# A nanobody against a Chryseobacterium DUF4911 protein

The starting design is a nanobody whose framework and CDR loops lie against strands, loops and helices of its target, a DUF4911 domain-containing protein from Chryseobacterium, possibly just one domain of it. All structures and binding effects here are computed predictions, not measurements. Residues are numbered sequentially along each chain, not by an antibody scheme.

Target: MEKQNTGTPLEYSDSKYFVYFEVYPSEISKLKKIIQQIEGENTFMLEQEFGITCKINNQAIPEIVRELSAHNIAVYGVLSSSLLERSKNYSIDHLS

Starting binder: QVQLVESGGGLVQAGGSLRLSCAASGYHVDVHYPGWFRQAPGKEREGVAAMEQPVQVSLYADSVKGRFTISRDKGKNTVYLQMDSLKPEDTATYYCAADGRPDKQAKNDHWGQGTQVTVSS

Predicted structure:
């Protein structure tokens, strides 16, 4: 029952997941500050060439996206491991 | 209570290697999302490496990609960070983080005391 919603928009638990946000390199400093503002200064973040992978609650994703949009920051992608796993059923990338 | 103990730090010349260990104990220890971060004096903390659940994928900050490798023991109570090709800019106190029973208040995140890594040129 709970496993059906794990990592989906219907999960309202306190669990945190690694989520990658892709932006221009020049916007990574602003992205970092927005994530910290919403999820806290101690949020675990891996800074990467085109974005940040951070450990956040699923329900923070839309809030972060809204704040990036309010600052006119182009978002080129948002990816979580749950979404990546589920995407195997969407025929996005088929390797078998 | 979650207890995390980092070890394996030390002084090493540039280009050298160190292996850090993080021993996790306590009934709340959950290593689903183990990670390492570091902090040098006067700098903000910086995430270094993490392991993703449920997929067994290792994630790295670009600054260490290709040089550092995160892994863990089969018993899931020890996490490692293999650090190769060390640079002076890797000098920092290294901390491991693990998900115990998470508190929504970030101030309850658990960290070890850290282990000092010093890389001389």
């Amino acid at each position: 029952m709970e496993k059906q919603n794990t990592g989906t928009p219907l999960e309202y638990s306190d669990s945190k997941y690694f989520v990658y946000f892709e932006v221009y390199p020049s916007e990574i400093s602003k992205l970092k500050k927005i994530i910290q503002q919403i999820e806290g200064e101690n949020t675990f973040m891996l800074e990467q060439e085109f974005g940040i992978t951070c450990k956040i609650n699923n329900q923070a994703i839309p809030e972060i996206v809204r704040e990036l949009s309010a600052h006119n920051i182009a978002v080129y992608g948002v990816l979580s491991s749950s979404l990546l796993e589920r995407s195997k059923n969407y025929s996005i990338d088929h390797l078998s | 209570q979650v207890q995390l103990v980092e070890s394996g730090g030390g002084l090493v010349q540039a280009g050298g290697s160190l292996r850090l260990s993080c021993a996790a104990s306590g009934y709340h220890v959950d290593v689903h999302y183990p990670g390492w971060f570091r902090q040098a004096p006067g700098k903000e903390r910086e995430g270094v490496a993490a392991m993703e659940q449920p997929v067994q994928v290792s994630l790295y900050a670009d600054s260490v990609k290709g040089r550092f490798t995160i892994s863990r023991d089969k018993g899931k109570n020890t996490v490692y960070l293999q650090m190769d090709s060390l640079k002076p800019e890797d000098t920092a106190t290294y901390y491991c983080a693990a998900d115990g029973r998470p508190d929504k208040q970030a101030k309850n995140d658990h960290w070890g005391q850290g282990t000092q890594v010093t890389v001389s040129s």

Binder Tyr33, Ala50 and Glu52 gather around Phe18 on a target strand, while binder Phe37 and Ala50 rest on Phe44 in a target loop. Framework Gly47, Tyr60 and Asp62 hydrogen-bond with target Met45, Gln48 and Glu47, respectively. Salt bridges join binder Glu44 to target Lys32 and binder Asp99 to target Lys55. Each mutant carries swaps in the binder and is made from, and compared with, the best design so far.

## CDR2 and the surface around target Phe18

The first mutant combines p.Glu52His and p.Gln53Ser in CDR2. Glu52 packs against target Phe18 and hydrogen-bonds to target Ser81, which Gln53 only grazes. The pair leaves a much weaker predicted binder. No reliable pose emerges, so loss of that hydrogen bond is only a possible cause.

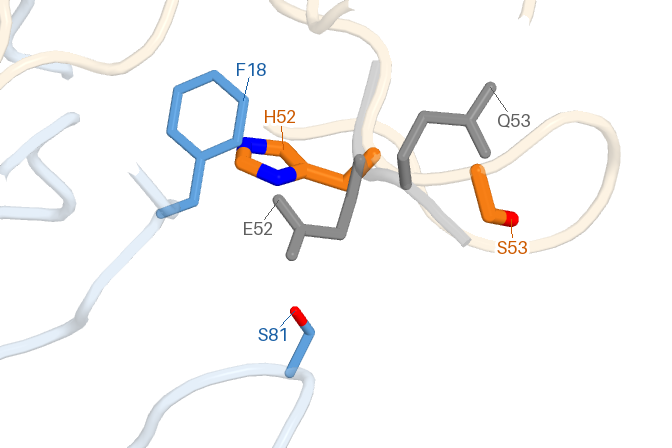
The p.Glu52His and p.Gln53Ser mutant overlaid on the earlier pose near target Phe18 and Ser81, with old side chains gray, new ones orange and target residues blue. These views use one predicted model apiece and draw its polar contacts as dashes; some don't hold up in repeat predictions, and the text doesn't count them.

Next come p.Tyr33Ser, p.Ala50Leu, p.Glu52Arg and p.Leu59Ile. All the old residues meet target Phe18, Leu59 only lightly, and Tyr33 also lies against target Lys55. After these swaps, predicted affinity is far lower. The binder cannot be placed with confidence; leucine and arginine may crowd the space around target Phe18.

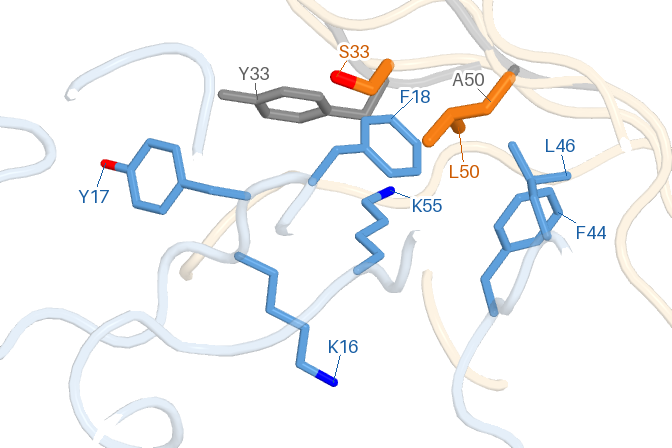
Swaps p.Tyr33Ser and p.Ala50Leu overlaid on the earlier pose near target Phe18, Phe44 and Lys55.

Another mutant carries p.Ala50Val, p.Val55Glu, p.Leu59Ile and p.Ala106Ile. Ala50 sits against both target phenylalanines, Leu59 brushes target Phe18, Leu46 and Thr53, and the others make no lasting contact. Its modelled grip is looser than before. Val50 and Ile59 both pack on target Leu46, but the hydrogen bonds from binder Tyr60 to target Gln48 and binder Asp62 to target Glu49 disappear. Extra bulk at position 50 may displace the framework.

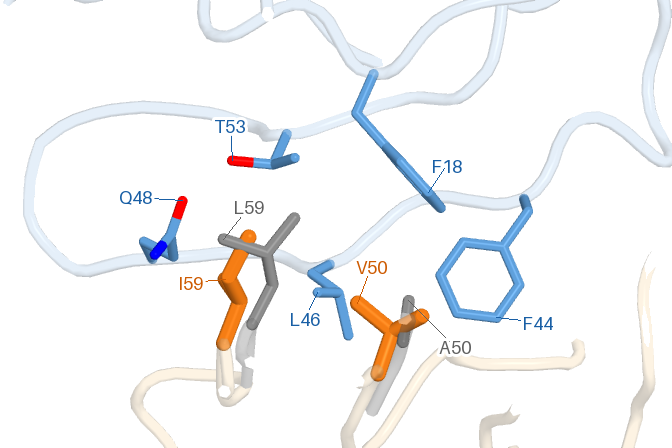
Swaps p.Ala50Val and p.Leu59Ile beside target Phe18, Phe44 and Leu46.

## CDR2, CDR3 and the target helix

The swaps p.Val55Arg in CDR2 and p.Asp109Leu in CDR3 replace residues with no steady hold on the target. The computed interaction loses much of its strength against the best design so far. There is no trustworthy pose, and the old contacts do not explain why.

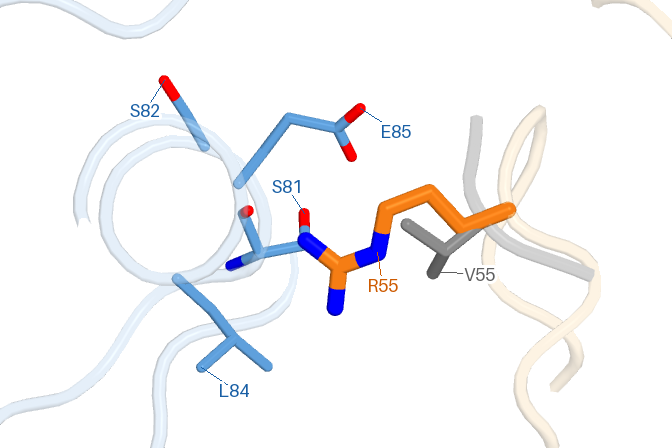
Swap p.Val55Arg overlaid on the earlier pose near target Ser81, Leu84 and Glu85.

In the next mutant, p.Glu52Asp accompanies p.Asp99Arg, p.Pro102Arg and p.Asp109Thr. Of the old residues, only Glu52 and Asp99 engage the target, the latter through its salt bridge. This combination is predicted to be strongly affinity-reducing. No convincing complex forms, plausibly in part because Arg99 would face the like charge of target Lys55.

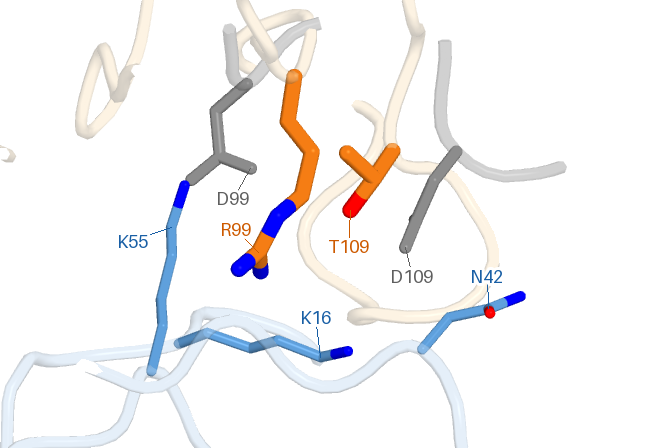
Swaps p.Asp99Arg and p.Asp109Thr overlaid on the earlier pose near target Lys16, Asn42 and Lys55.

Now p.Glu52Ile and p.Pro54Ser join p.Gln105Lys and p.Lys107Ser. Glu52 contacts target Phe18 and Ser81, Pro54 skims Glu85 on the target helix, and the CDR3 pair has no stable partner. Next to the best design so far, this mutant is predicted to bind better, and all four swaps are carried forward. Ile52 keeps the packing without the hydrogen bond, Ser54 hydrogen-bonds to target Glu85 and, through a backbone bond, to target Lys88, and binder Val55 reaches target Leu84. Binder Asp62 loses its bond to target Glu49. A nonpolar neighbor for the aromatic ring and closer contact with the helix probably outweigh the losses.

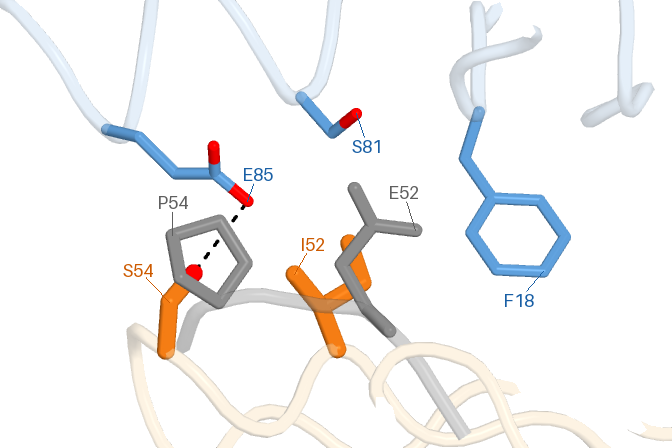
Swaps p.Glu52Ile and p.Pro54Ser beside target Phe18, Ser81 and Glu85.

From this design comes a mutant with p.Tyr33Val, p.Ile52Asn, p.Val55Glu and p.Leu59Ala. Tyr33 now hydrogen-bonds to target Glu85 besides its earlier packing, Ile52 and Val55 touch the helix, and Leu59 lightly meets the target strands. These swaps leave a far weaker binder in the prediction. The pose changes: Val33 makes a backbone hydrogen bond with target Lys55, Asn52 and Ala59 lie on target Phe18, and Glu55 loses contact. Replacing nonpolar side chains with polar ones may release the helix.

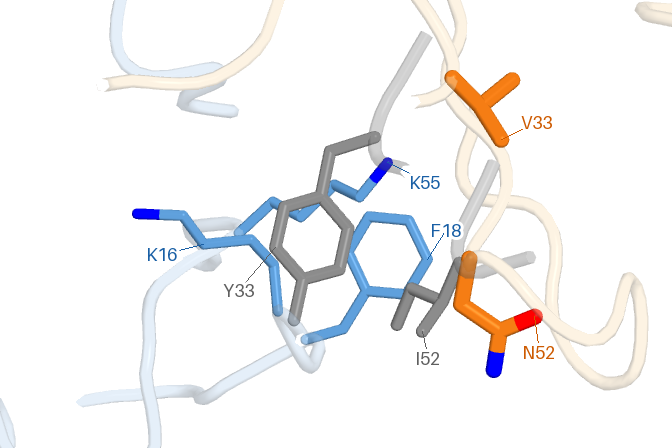
Swaps p.Tyr33Val and p.Ile52Asn near target Lys16, Phe18 and Lys55, with the old binder overlaid on the new pose.

## CDR1 and CDR3 near target Phe18 and Lys55

The set p.Tyr33Ala, p.Asp99Ala, p.Gly100Thr and p.Asp109Ala removes both side chains that engage target Lys55, along with two residues lacking steady contacts. Afterward, the computed affinity is much lower. The pose is uncertain; alanines could replace neither the ring's packing nor the salt bridge, which may explain the drop.

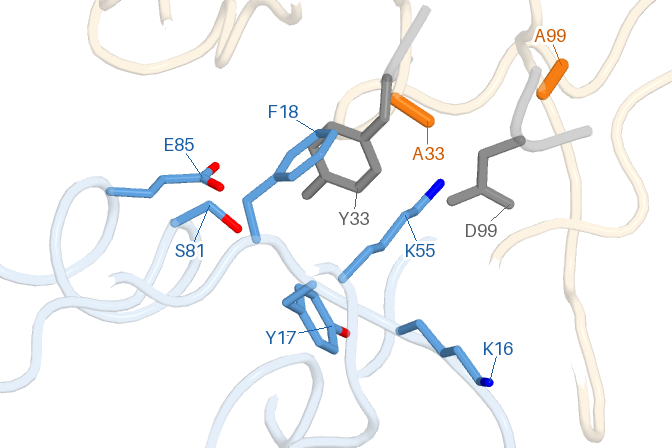
Swaps p.Tyr33Ala and p.Asp99Ala near target Phe18, Lys55 and Glu85.

The next mutant pairs p.Tyr33Asp with p.Val55Leu. Tyr33 touches target Phe18, Lys55 and Glu85, and Val55 touches target Leu84. The predicted grip is tighter than before, and both swaps are kept. Asp33 retains only the Phe18 contact and binder Asp99 loses its salt bridge, but Leu55 spreads across target Ser81, Leu84 and Glu85. The longer nonpolar side chain may suit the helix surface, although neither swap is tested alone.

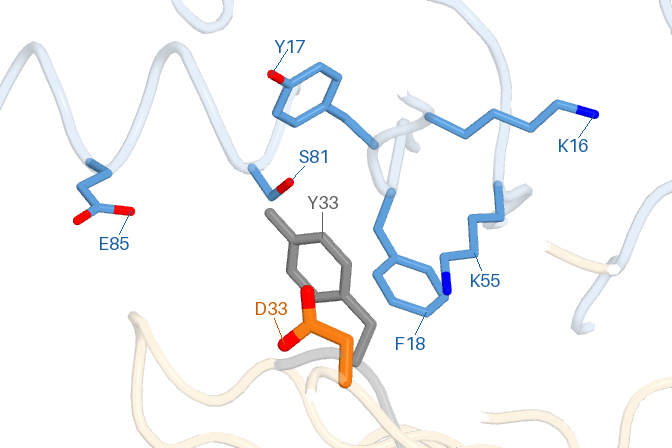
Swap p.Tyr33Asp near target Phe18, Lys55 and Glu85.

Then p.Gly35Thr in CDR1 is combined with p.Arg101Pro, p.Lys104Tyr and p.Asn108Phe in CDR3. Gly35 grazes target Phe44, Asn108 grazes target Lys55, and the others have no regular contact. The modelled interaction gains strength, making this the best design so far. Thr35 packs against target Phe18 and Phe44, and the Asp99 salt bridge returns, though none of the new CDR3 residues holds the target. Threonine may fill a gap beside the rings, while the CDR3 swaps could help by reshaping their loop or shedding positive charge.

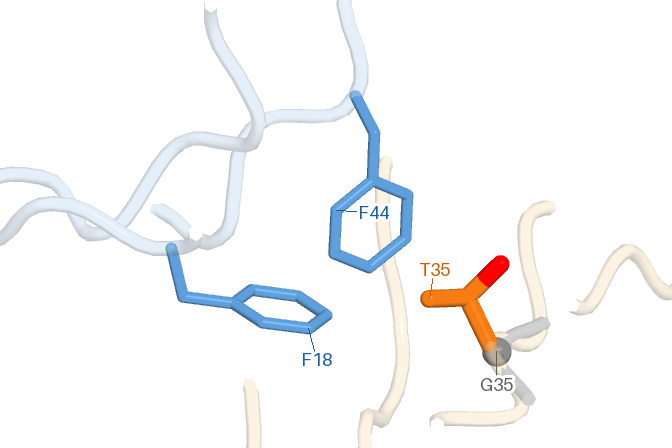
Swap p.Gly35Thr beside target Phe18 and Phe44.

With p.Ser58Pro and p.Asp99Gly, a serine lacking steady contacts and the partner of target Lys55 are replaced. The prediction classes the pair as affinity-reducing. Gly99 scarcely reaches the lysine, and Pro58 gains no partner. Binder Ile52 and Ser54 add helix contacts, while binder Leu55 and Leu59 lose packing on target Ser81 and Thr53, respectively. The missing charge pair is a likely contributor.

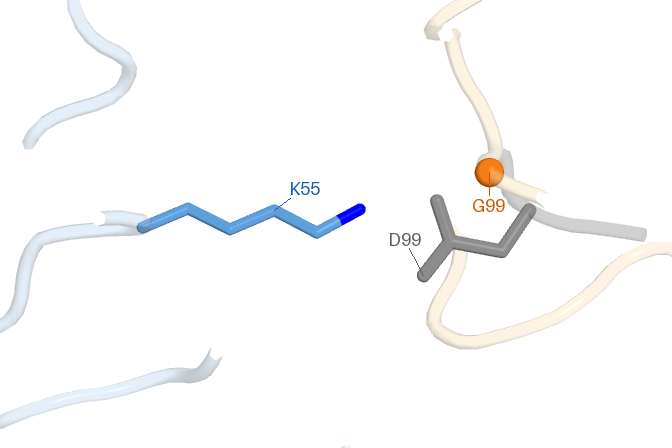
Swap p.Asp99Gly beside target Lys55.

## The CDR loops from strands to helix

Another mutant has p.Ile52Val, p.Ser54Gly, p.Leu55Tyr and p.Lys105Val. The old residues meet, in order, target Phe18, Glu85, Ser81 with Leu84, and, faintly, Ser13 with Ser15. It is expected to bind worse than the best design so far. Val52 and Tyr55 keep the same partners, but Gly54 barely meets target Glu85 and Val105 loses touch. Poorer packing on the helix may be responsible.

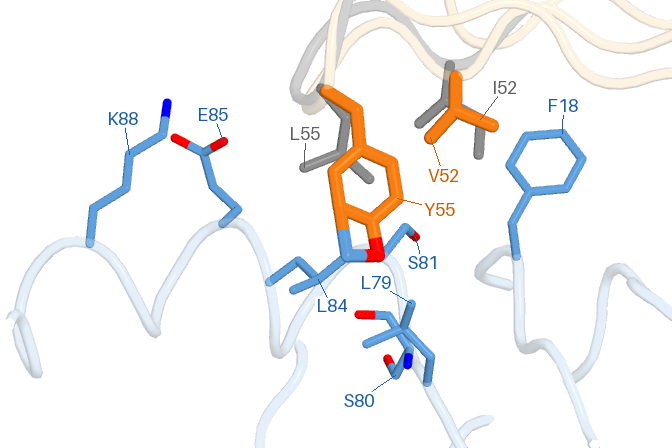
Swaps p.Leu55Tyr and p.Ile52Val near target Phe18, Ser81 and Leu84.

The swaps p.Thr35Gly and p.Asp99Gly remove side chains that meet the target's phenylalanines and Lys55. They leave a weaker predicted binder. The glycines only brush target Phe44 and Lys55, so lost packing and the lost salt bridge may both count.

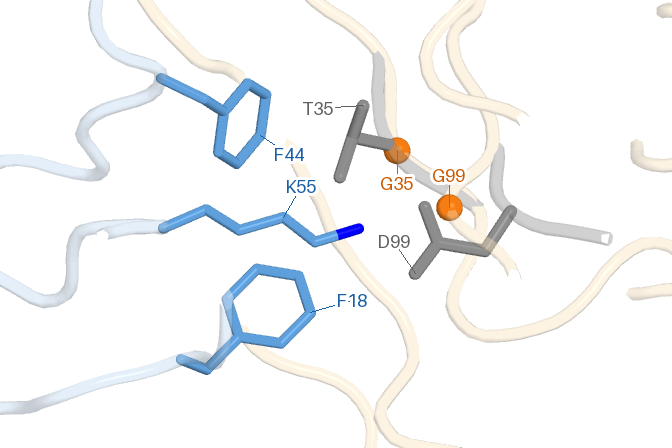
Swaps p.Thr35Gly and p.Asp99Gly near target Phe18, Phe44 and Lys55.

Next are p.Ile52Thr, p.Ser54Thr, p.Leu59Ile and p.Lys105Tyr, whose old residues pack on target Phe18, Glu85 and Thr53 and skim target Ser13 and Ser15. After these swaps, modelled affinity is lower. Ile59 adds target Leu46, but both threonines barely reach their partners and Tyr105 has none. Threonine at 52 probably offers the aromatic ring too little nonpolar surface.

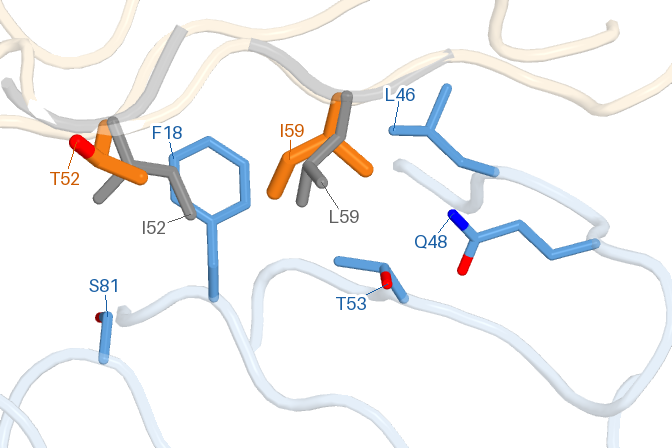
Swaps p.Leu59Ile and p.Ile52Thr near target Phe18, Leu46 and Thr53.

The CDR2 swaps p.Ala50Pro, p.Ile52Met, p.Ser54Asn and p.Leu55Ile alter residues resting on the target's phenylalanines and helix. The computed grip is far looser than before. No dependable pose results; proline may distort the binder's strand, but the swaps cannot be separated.

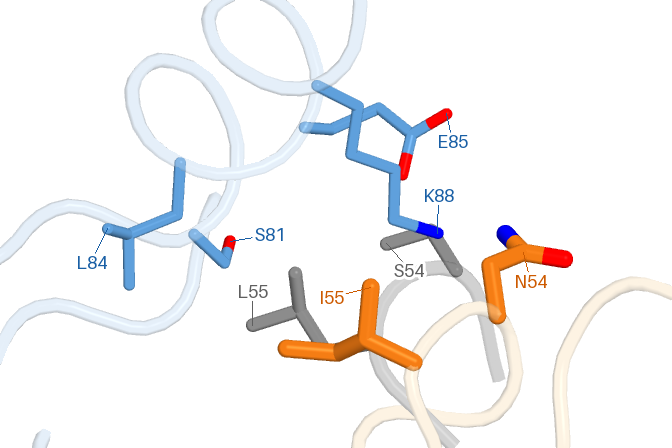
Swaps p.Leu55Ile and p.Ser54Asn overlaid on the earlier pose near target Ser81, Leu84, Glu85 and Lys88.

In CDR1, p.Val31Leu and p.His32Thr replace residues with no persistent target contact. The predicted interaction keeps about the same strength, and the swaps are not retained. The new residues also stay clear of the target, which probably explains the tolerance.

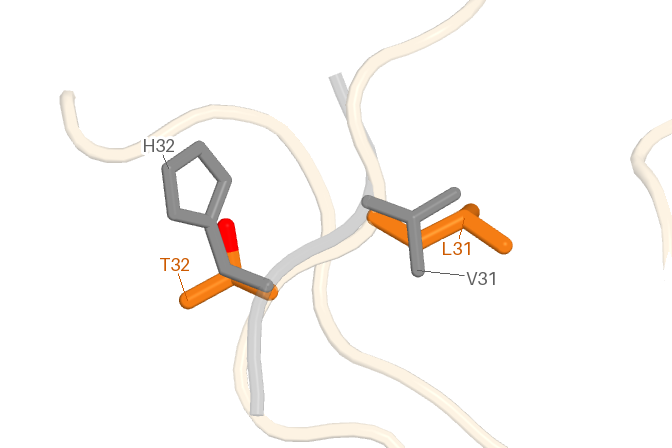
Swaps p.Val31Leu and p.His32Thr, with no target residue close enough to draw.

A further mutant combines p.Asp33Glu, p.Ala50Leu, p.Ser54Phe and p.Asp99His. The old, small side chains contact target Phe18, Phe44, Glu85 and Lys55. The set is modelled as sharply affinity-reducing and has no credible pose. Every replacement is larger, suggesting crowding, and position 99 also loses its negative charge.

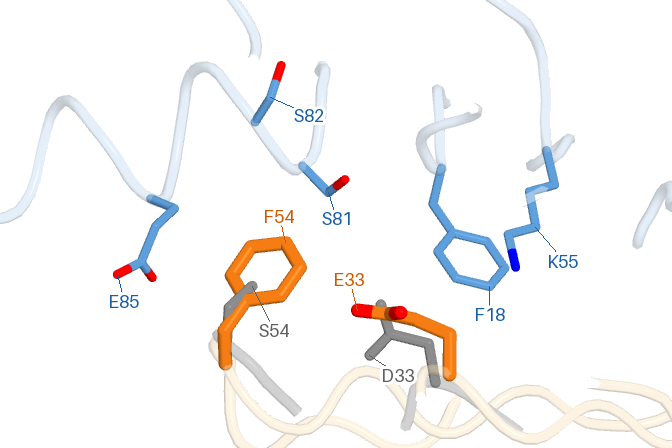
Swaps p.Ser54Phe and p.Asp33Glu overlaid on the earlier pose near target Phe18, Lys55 and Glu85.

The pair p.His28Gly and p.Asp99Ile replaces a CDR1 histidine without steady contacts and the aspartate paired with target Lys55. Next to the best design so far, this mutant is predicted to bind worse. Gly28 stays out of contact and Ile99 merely grazes the lysine, again pointing to the lost salt bridge.

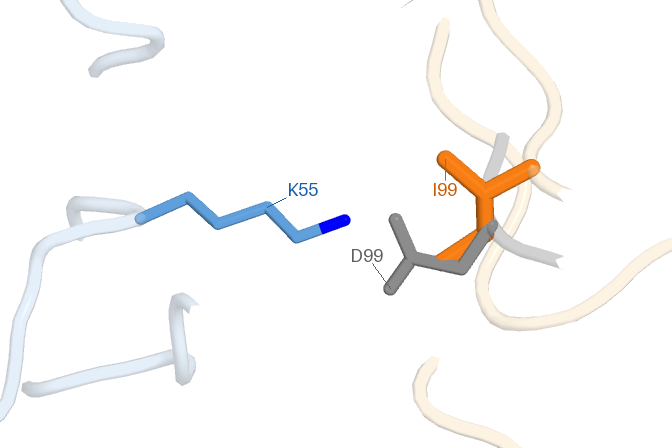
Swap p.Asp99Ile beside target Lys55.

## What this target wants

The best design overall is the mutant that introduced binder Thr35. It has a confidently modelled interface and is predicted to bind far better than the starting design.

Final binder: QVQLVESGGGLVQAGGSLRLSCAASGYHVDVHDPTWFRQAPGKEREGVAAMIQSLQVSLYADSVKGRFTISRDKGKNTVYLQMDSLKPEDTATYYCAADGPPDYKASFDHWGQGTQVTVSS

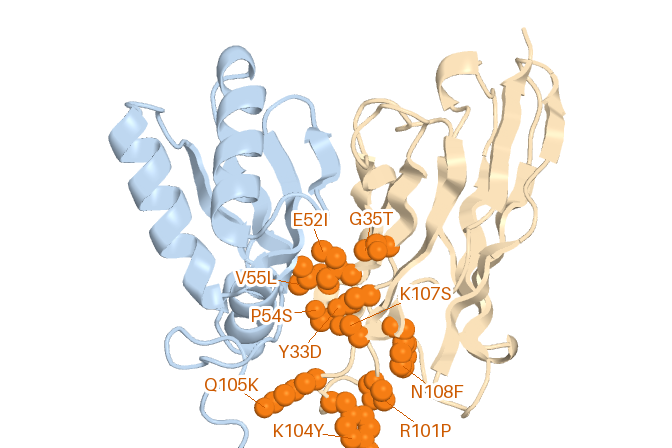
The whole final complex, target pale blue and binder pale orange, with side chains that differ from the start as orange spheres.

The predictions favor compact packing around target Phe18 and Phe44, supplied by binder Asp33, Thr35, Phe37, Ala50 and Ile52. Along the target helix, they favor a small polar Ser54 against Glu85 and an aliphatic Leu55 against Ser81 and Leu84. Binder Leu59 rests on target Thr53, and Asp99 supplies a negative charge for target Lys55. The framework's hydrogen bonds along target Met45 to Gln48 and its salt bridge to target Lys32 remain in place, though no swap tests them directly.

The predictions disfavor anything larger than alanine at binder position 50, charged residues at 55, bulky ones at 54, and the loss of aspartate at 99. Even close relatives of Ile52 and Leu55 appear only in mutants with weaker predicted binding. Because the swaps always come in groups, these preferences are inferences from combinations, and they remain untested by experiment.